# Fitting a nanobody to gamma-crystallin

The nanobody covers a patch of beta strands and loops, rich in aromatic side chains and edged by a short helix, on gamma-crystallin A-like isoform X1 from jawed vertebrates. It meets this surface with its three CDR loops and part of its framework.

Target sequence: MGKIVFYEDRNFQGRSHECSNDAPNLQSHLGRCNSIQVENGWWMIYEYPNYKGYQYYLNKGDYPDYQRWMGYNDSVRSCRMIQPELQQLCDDNASASAASTGIKDVPVTSTG

Starting nanobody: EVQLVESGGGLVQAGGSLRLSCVASGITLGNKPLAWYRQPPGNERDWVATIDGSLKFYADSVKGRFTVSRDNAKNTLYLQMNSLEPEDTATYYCWDQDNKIWGQGTLVTVSS

In silico complex, binder last:
């Protein structure tokens, strides 16, 4: 579940198109791409359709012109959401304190 | 000013291993996104791996064989390459996305 928004003009201006997953052909939505906002996920964006040409990594952030993503031009025609290798972090965000480890010590309570 | 210098390339037989280093000067690498790209002879520069904080991303062609890592105490980015194949032959470049700086490259030649 990702979110990336492509804009035709610099500084997030002009026509825009939003993707939430892989898009093999952005050409029908935008003629050029001069700024990008990555709201969620990690992305590879590509110069040509079908994941061809120069490839650029984007993390969450604002890219107000194509130099910000290492681009040589304003051609972005496909994108793919990528995942970190072995990076499934199920931290203590919702895991209950159902640990049945010995209860000799009172653990430090964490409410966050 | 800011420089990235790659080293560790050379000639290796198929199945072998190499570790590439990219030492930064003039900046601190920190936890920002850093990447390895490679340019096979006569071909375009292709993405290989990215490290972003503790997250590691790999191109499909190198997953399970290459490992990217960083040592902030030495201000150095590494690429451990195992099970090398002739198609891994390329000049390898490190890339600092935030500063838009490429290293000068280190040649890796894999022969069978």
């Amino acid at each position: 579940m990702g979110k990336i928004v492509f804009y035709e003009d610099r500084n997030f201006q002009g026509r825009s198109h939003e993707c939430s997953n892989d898009a093999p052909n952005l050409q029908s939505h935008l003629g050029r791409c001069n700024s990008i906002q990555v709201e969620n996920g990690w992305w590879m964006i590509y110069e040509y359709p079908n994941y061809k040409g120069y490839q650029y990594y984007l993390n969450k952030g604002d890219y107000p012109d194509y130099q910000r993503w290492m681009g040589y031009n304003d051609s972005v025609r496909s994108c793919r959401m990528i995942q970190p290798e072995l990076q499934q972090l199920c931290d203590d965000n919702a895991s209950a304190s159902a640990a049945s480890t010995g209860i000799k010590d009172v653990p430090v309570t964490s409410t966050g | 000013e800011v420089q990235l210098v790659e080293s560790g390339g050379g000639l290796v037989q198929a199945g072998g291993s190499l570790r590439l280093s990219c030492v930064a000067s003039g900046i601190t690498l920190g936890n920002k996104p850093l990447a390895w790209y490679r340019q096979p002879p006569g071909n375009e520069r292709d993405w290989v791996a990215t490290i972003d904080g503790s997250l590691k991303f790999y191109a499909d062609s190198v997953k399970g064989r290459f490992t990217v890592s960083r040592d902030n105490a030495k201000n150095t980015l590494y690429l451990q390459m195992n099970s090398l194949e002739p198609e891994d032959t390329a000049t390898y470049y490190c890339w600092d996305q935030d500063n838009k700086i490429w290293g000068q490259g280190t040649l890796v030649t894999v022969s069978s």

Numbering runs sequentially along each chain rather than following an antibody scheme. Nothing here is measured: the structures are predictions, and each outcome reflects how a model rates the interface. Every trial modifies the baseline, the best design so far, and only improvements are carried forward.

## Trial 1: D52Y and F57W

In the binder's CDR2, Asp52 hydrogen-bonds to target Tyr57 and Asn59, while Phe57 nestles among target Trp42, Tyr57, Ile82, Gln83 and Pro84. Enlarging them to tyrosine and tryptophan is predicted to destabilize the complex severely. No reliable pose emerges, and either lost hydrogen bonds or crowding could be responsible.

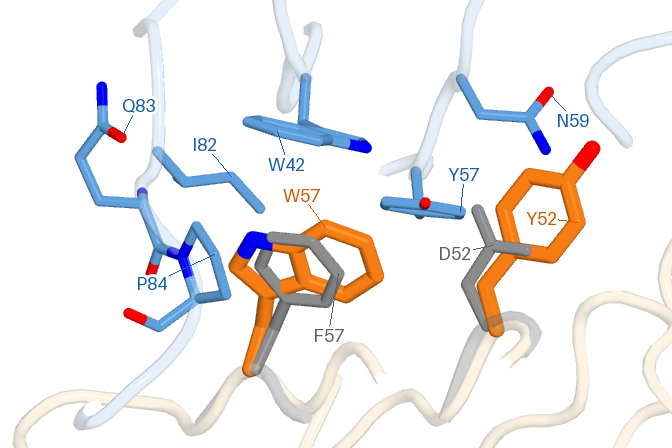
D52Y and F57W on the earlier pose, with old side chains gray, new ones orange, and target residues including Trp42, Tyr57 and Asn59 blue. Each close-up shows one of several predicted models, with close polar atoms joined by dashes; the text follows the consensus of the predictions, so the two can differ.

## Trial 2: P33W

Pro33, in CDR1, rests against target Tyr57. Tryptophan here scores far below the baseline. The model cannot place the binder with confidence, perhaps because the rigid indole needs more room than the site offers.

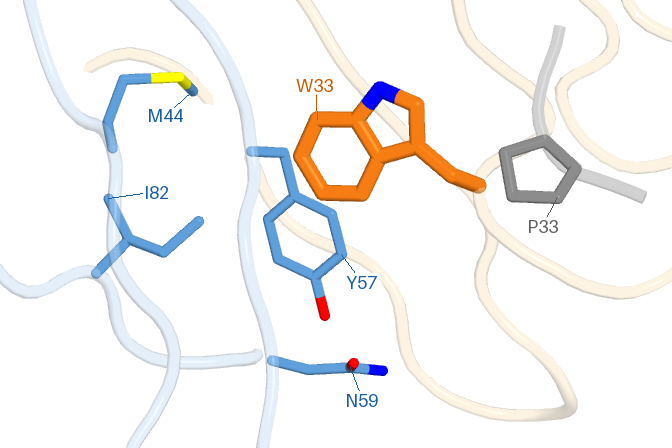
P33W beside target Met44, Tyr57, Asn59 and Ile82.

## Trial 3: Q97Y

Gln97, in CDR3, hydrogen-bonds to the backbone of target Tyr57. A tyrosine in its place is predicted to impair binding sharply. The docking becomes uncertain; a stiff ring may be unable to aim a donor at that backbone as a flexible side chain can.

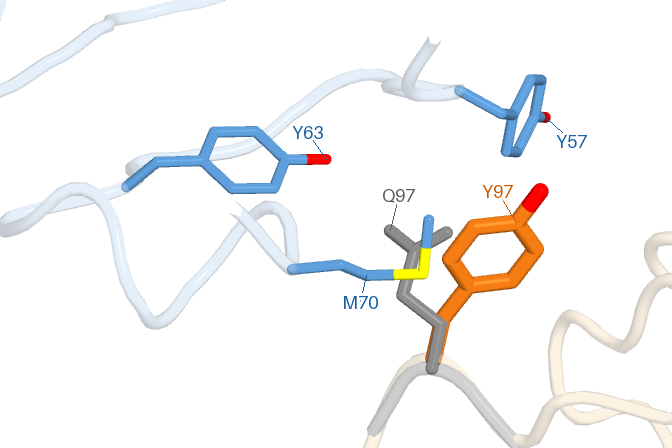
Q97Y overlaid on the earlier pose, near target Tyr57, Tyr63 and Met70.

## Trial 4: S54Y and Q97Y

Tyrosines replace both CDR2 Ser54, which has no persistent target contact, and binder Gln97, the partner of the target's Tyr57 backbone. The pair scores far below the baseline, with no dependable pose. Q97Y alone behaves the same way, so this says little about S54Y.

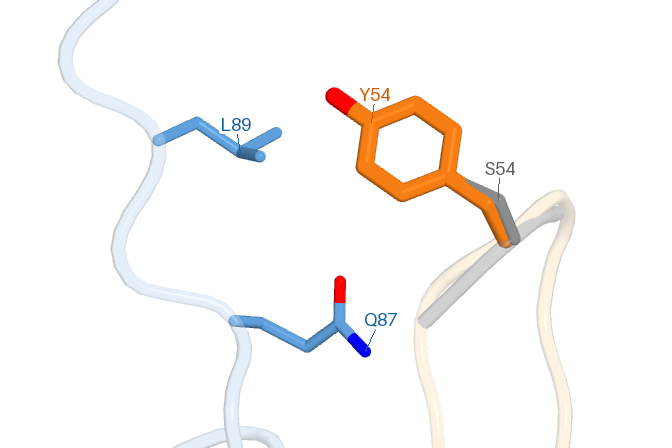
S54Y on the earlier pose, with target Gln87 and Leu89.

## Trial 5: F57W

Binder Phe57, in the pocket between target Trp42, Tyr57 and Ile82 to Pro84, now becomes tryptophan on its own. This is predicted to destabilize the complex greatly. The binder finds no convincing position, suggesting that the pocket cannot take a larger ring.

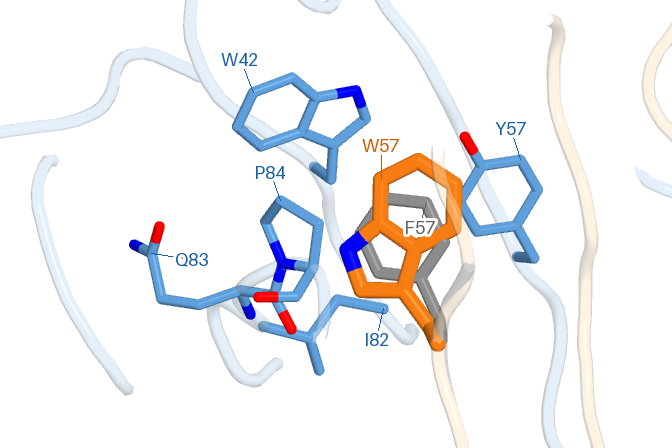
F57W superimposed on the earlier pose, among target Trp42, Tyr57, Ile82 and Pro84.

## Trial 6: F57Y

Tyrosine adds just a hydroxyl to binder Phe57 in that same pocket. The variant scores far below the baseline, and its placement is unresolved. The hydroxyl may crowd the pocket or be buried without a hydrogen-bond partner.

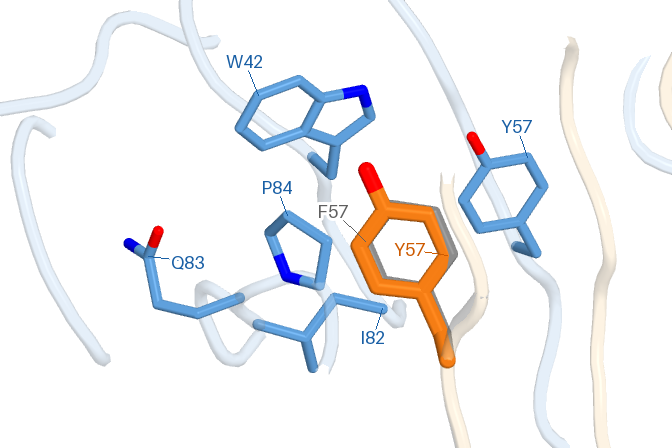
F57Y on the earlier pose, among target Trp42, Tyr57, Ile82 and Pro84.

## Trial 7: T50W

Thr50, in CDR2, lies against target Tyr57. Substituting tryptophan is predicted to impair binding severely. There is no trustworthy pose to inspect, but a space suited to threonine is probably too tight for an indole.

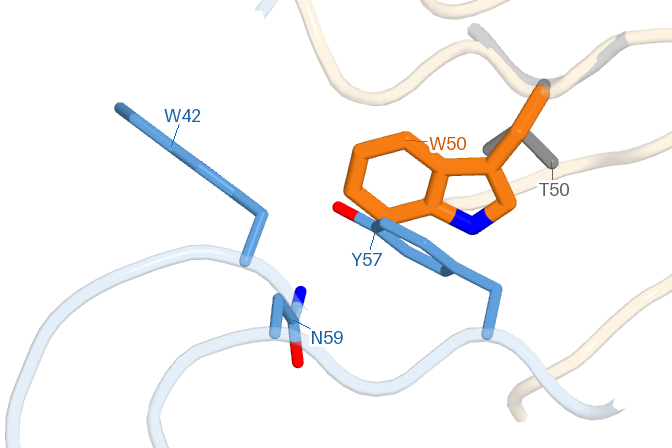
T50W overlaid on the earlier pose, with target Trp42, Tyr57 and Asn59.

## Trial 8: F57L

Leucine replaces binder Phe57, whose ring spans the pocket from target Trp42 to Pro84. The design scores below the baseline. The pose shifts, leucine reaches only target Tyr57 and Ile82, and binder Pro33 loses contact with that tyrosine. The smaller side chain seems to underfill the pocket.

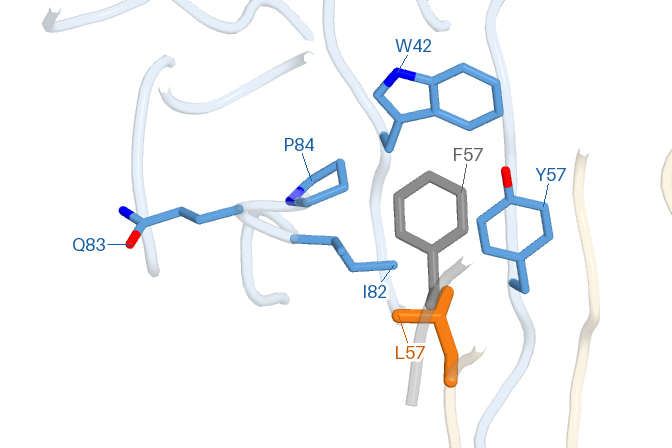
F57L with target Trp42, Tyr57, Ile82, Gln83 and Pro84.

## Trial 9: P33K

Binder Pro33, which leans on target Tyr57, becomes lysine. The change is predicted to stabilize the complex and enters the baseline. Lysine keeps that contact, binder Gln97 now also packs against the tyrosine, and framework Arg45 and Trp47 gain backbone hydrogen bonds to target Gln55. Since lysine forms no salt bridge, the benefit may come from a subtle reseating of the binder.

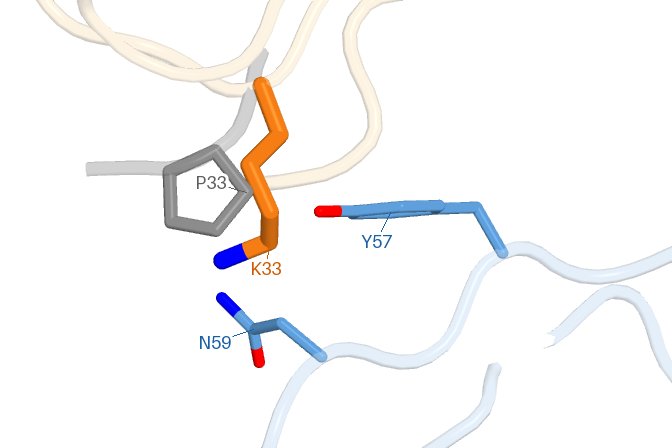
P33K next to target Tyr57 and Asn59.

## Trial 10: T50V and F57L

Valine replaces binder Thr50, against target Tyr57, and leucine replaces binder Phe57 in the adjoining pocket. Together they score about level with the baseline and are not kept.

In a shifted pose, Val50 touches target Tyr57, and Leu57 reaches target Trp42, Tyr57, Ile82 and Pro84. Binder Lys63 gains a hydrogen bond to the backbone of target Gln83, but binder Leu55 leaves target Pro84, and binder Lys56 loses its backbone bond with target Glu85. Because F57L alone scores lower, valine may be offsetting a cost.

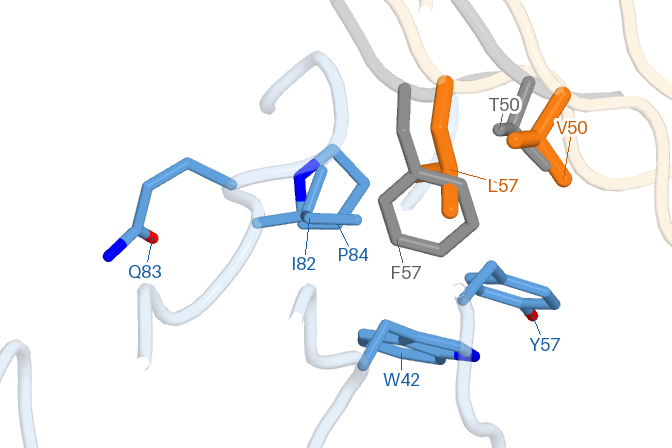
T50V and F57L with target Trp42, Tyr57, Ile82 and Pro84.

## Trial 11: Q97R

Binder Gln97 currently packs against target Tyr57 and bonds to its backbone. Arginine here is predicted to destabilize the complex strongly. With no credible pose, contacts cannot explain why, though repulsion from binder Lys33, which touches the same tyrosine, is one possibility.

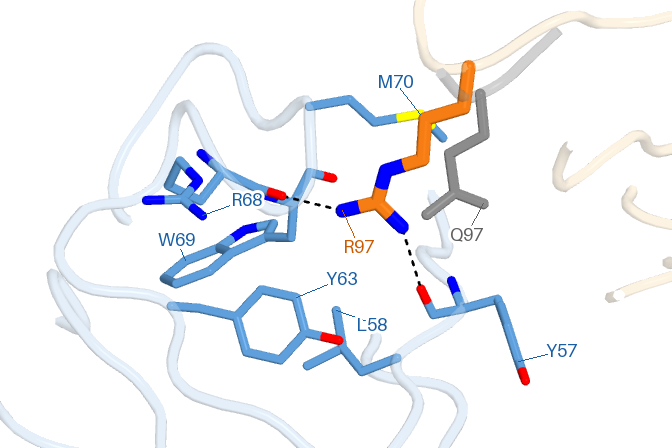
Q97R amid target Tyr57, Tyr63, Arg68 and Met70.

## Trial 12: K33Y and K100L

Binder Lys33, on target Tyr57, becomes tyrosine, and CDR3 Lys100, on target Met70, becomes leucine. The result scores far below the baseline and cannot be docked reliably. An aromatic ring at binder position 33 may fit poorly, as with P33W, but the effects of these changes cannot be separated.

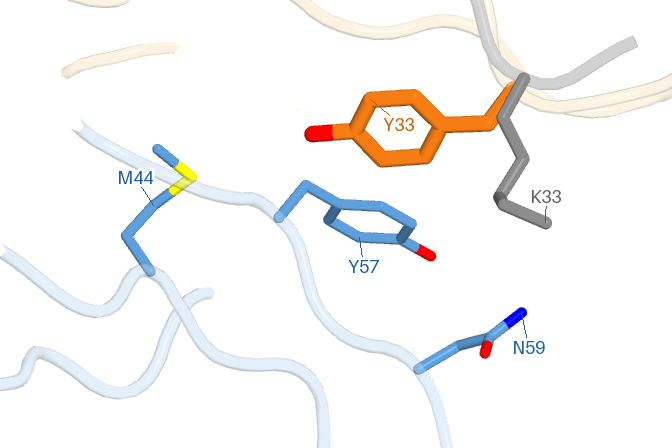
K33Y on the earlier pose, near target Met44, Tyr57 and Asn59.

## Trial 13: T50V

Binder Thr50, against target Tyr57, becomes valine with no accompanying change. This is predicted to improve binding greatly and sets a new baseline. Valine retains the contact, and framework Trp47 gains a hydrogen bond to target Tyr46. Trading a hydroxyl for a methyl preserves the branched shape while probably sparing the cost of burying a polar group against the ring.

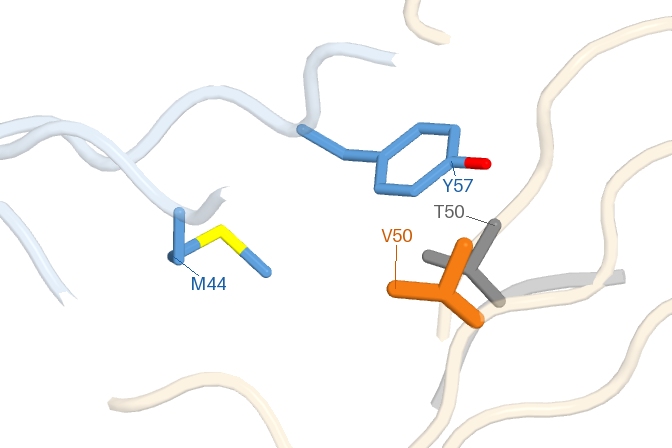
T50V beside target Met44 and Tyr57.

## Trial 14: L55I

Leu55, in CDR2, touches target Trp42 and Pro84. Isoleucine is predicted to leave binding essentially unchanged, so leucine stays. The new side chain contacts only Pro84, while framework Trp102 gains a hydrogen bond to target Tyr72. The loss and gain may cancel.

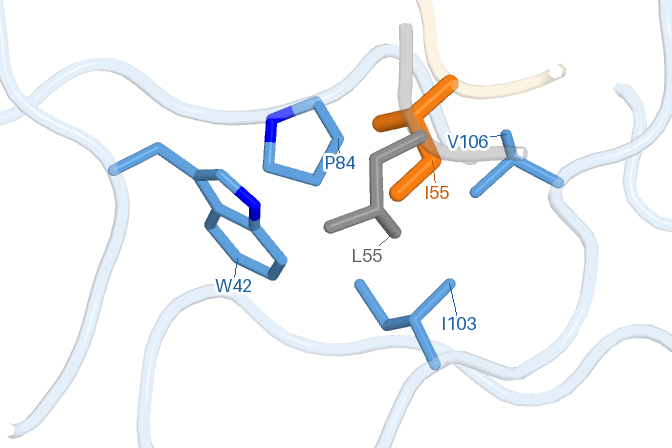
L55I with target Trp42, Pro84, Ile103 and Val106.

## Trial 15: N99V

Asn99, in CDR3, makes no lasting contact with the target. Valine here scores on a par with the baseline and is not adopted. It does not engage the target either, which likely explains the indifference.

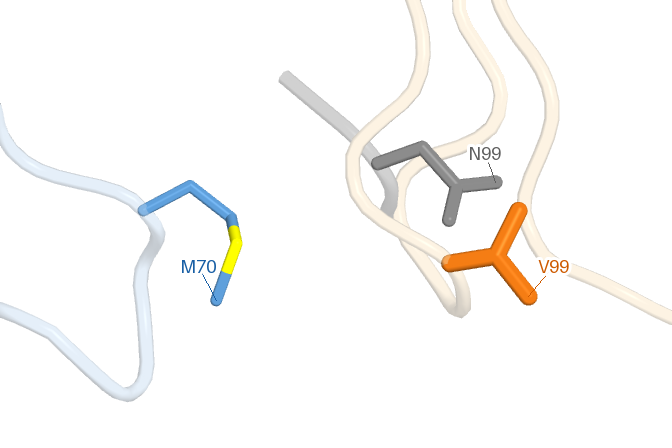
N99V shown with target Met70.

## Trial 16: K33P and Q97R

Binder Lys33, against target Tyr57, reverts to proline, while binder Gln97, bonded to that tyrosine's backbone, becomes arginine. The combination is predicted to stabilize the complex, and both changes join the baseline.

Arg97 keeps the backbone bond, adds hydrogen bonds to target Asn59 and Tyr63, and lies against Tyr63. Binder Pro33 and Trp95 both touch target Tyr57, although binder Arg45 loses its bond to target Gln55. Arginine's reach and multiple donors appear to suit this polar site. The contrast with trial 11 points to context: Lys33 is gone and Val50 is present in the binder, and either could matter.

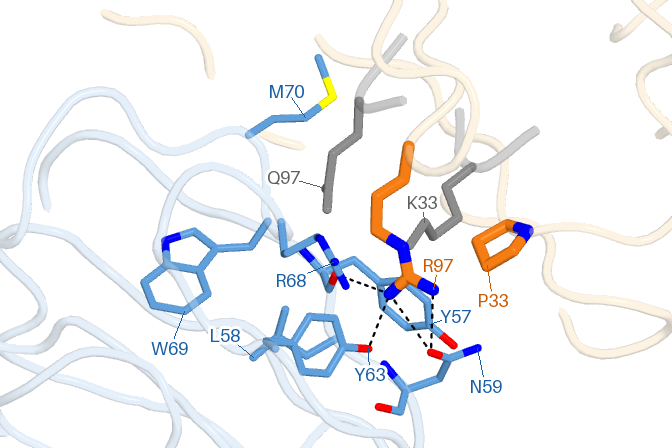
K33P and Q97R with target Tyr57, Asn59, Tyr63 and Arg68.

## Trial 17: P33L

The binder's restored Pro33, against target Tyr57, becomes leucine. This is predicted to impair binding. Leucine still touches the tyrosine, but binder Trp95 no longer does, and binder Arg97 trades its packing against target Tyr63 for Met70. The branched side chain may disturb CDR3, outweighing relief of the like-charge approach between binder Lys100 and target Arg68.

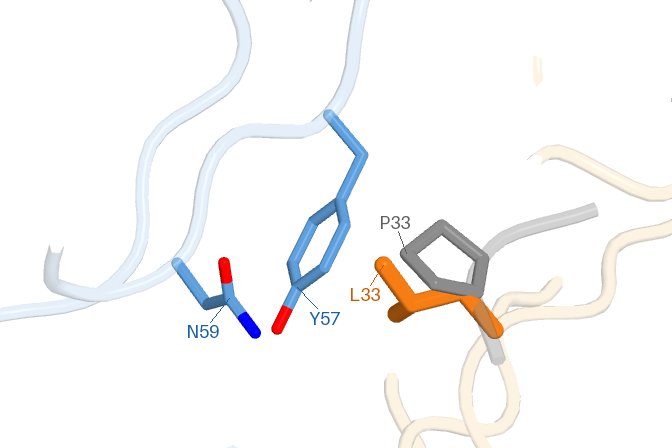
P33L next to target Tyr57 and Asn59.

## Trial 18: F57G

Glycine removes the binder's Phe57 side chain from its place among target Trp42, Tyr57 and Ile82 to Pro84. The variant scores far below the baseline. Glycine makes no stable contact, binder Leu55 slips off target Pro84, and framework Asp46 stops packing against target Gln55. Emptying the pocket appears to loosen the wider interface.

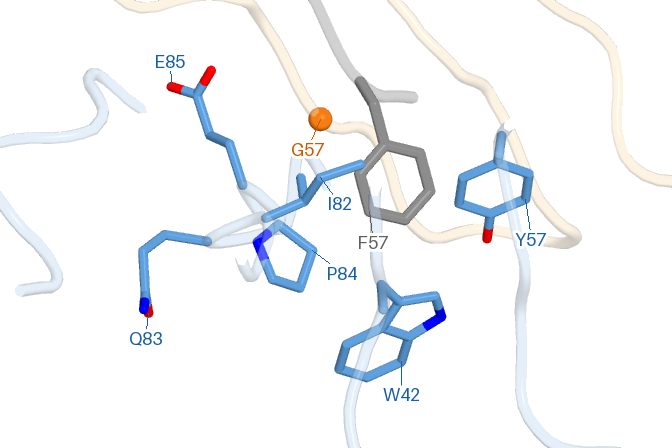
F57G with target Trp42, Tyr57 and Ile82 through Glu85.

## The final design: T50V and Q97R

The best design is the one from trial 16. It differs from the start only by T50V and Q97R, yet scores far above it and has a confidently predicted interface.

Final nanobody: EVQLVESGGGLVQAGGSLRLSCVASGITLGNKPLAWYRQPPGNERDWVAVIDGSLKFYADSVKGRFTVSRDNAKNTLYLQMNSLEPEDTATYYCWDRDNKIWGQGTLVTVSS

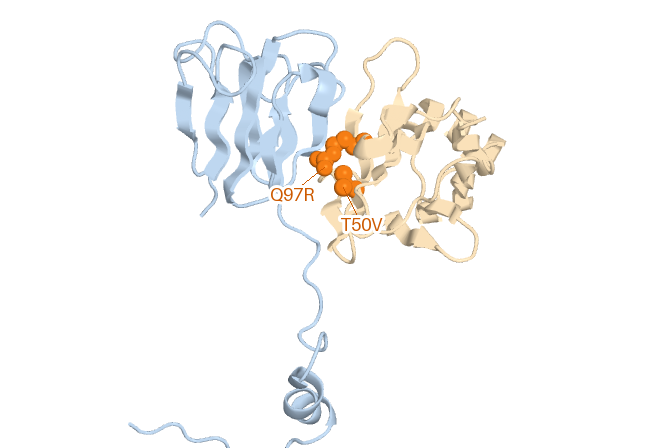
The final complex, with the target pale blue, the binder pale orange, and the T50V and Q97R side chains as orange spheres.

## What this target wants from a binder

The predictions favor a binder that closely surrounds target Tyr57. Binder position 50 does best with small, nonpolar valine, and position 57 with phenylalanine filling the pocket by target Trp42, Ile82 and Pro84. Binder position 97 favors a flexible hydrogen-bond donor, with arginine reaching target Asn59 and Tyr63 when the binder also carries Pro33 and Val50. Lys33 is favored alongside Gln97, but should not be assumed to combine with arginine.

Other modelled contacts support this core, though their alternatives are largely untested. Binder Asp52 bonds to target Tyr57 and Asn59, and binder Leu55, Lys56 and Tyr58 hold the target's Pro84 and Glu85. Framework Tyr37, Asp46 and Trp47 gather around target Gln55, while binder Trp95, Lys100 and Trp102 cover target Met70.

The predictions argue against aromatic side chains at binder positions 33, 50 and 97, against leucine at 33, and against enlarging, shrinking or hydroxylating Phe57. They favor a close fit over added bulk, with each side chain judged alongside its neighbors.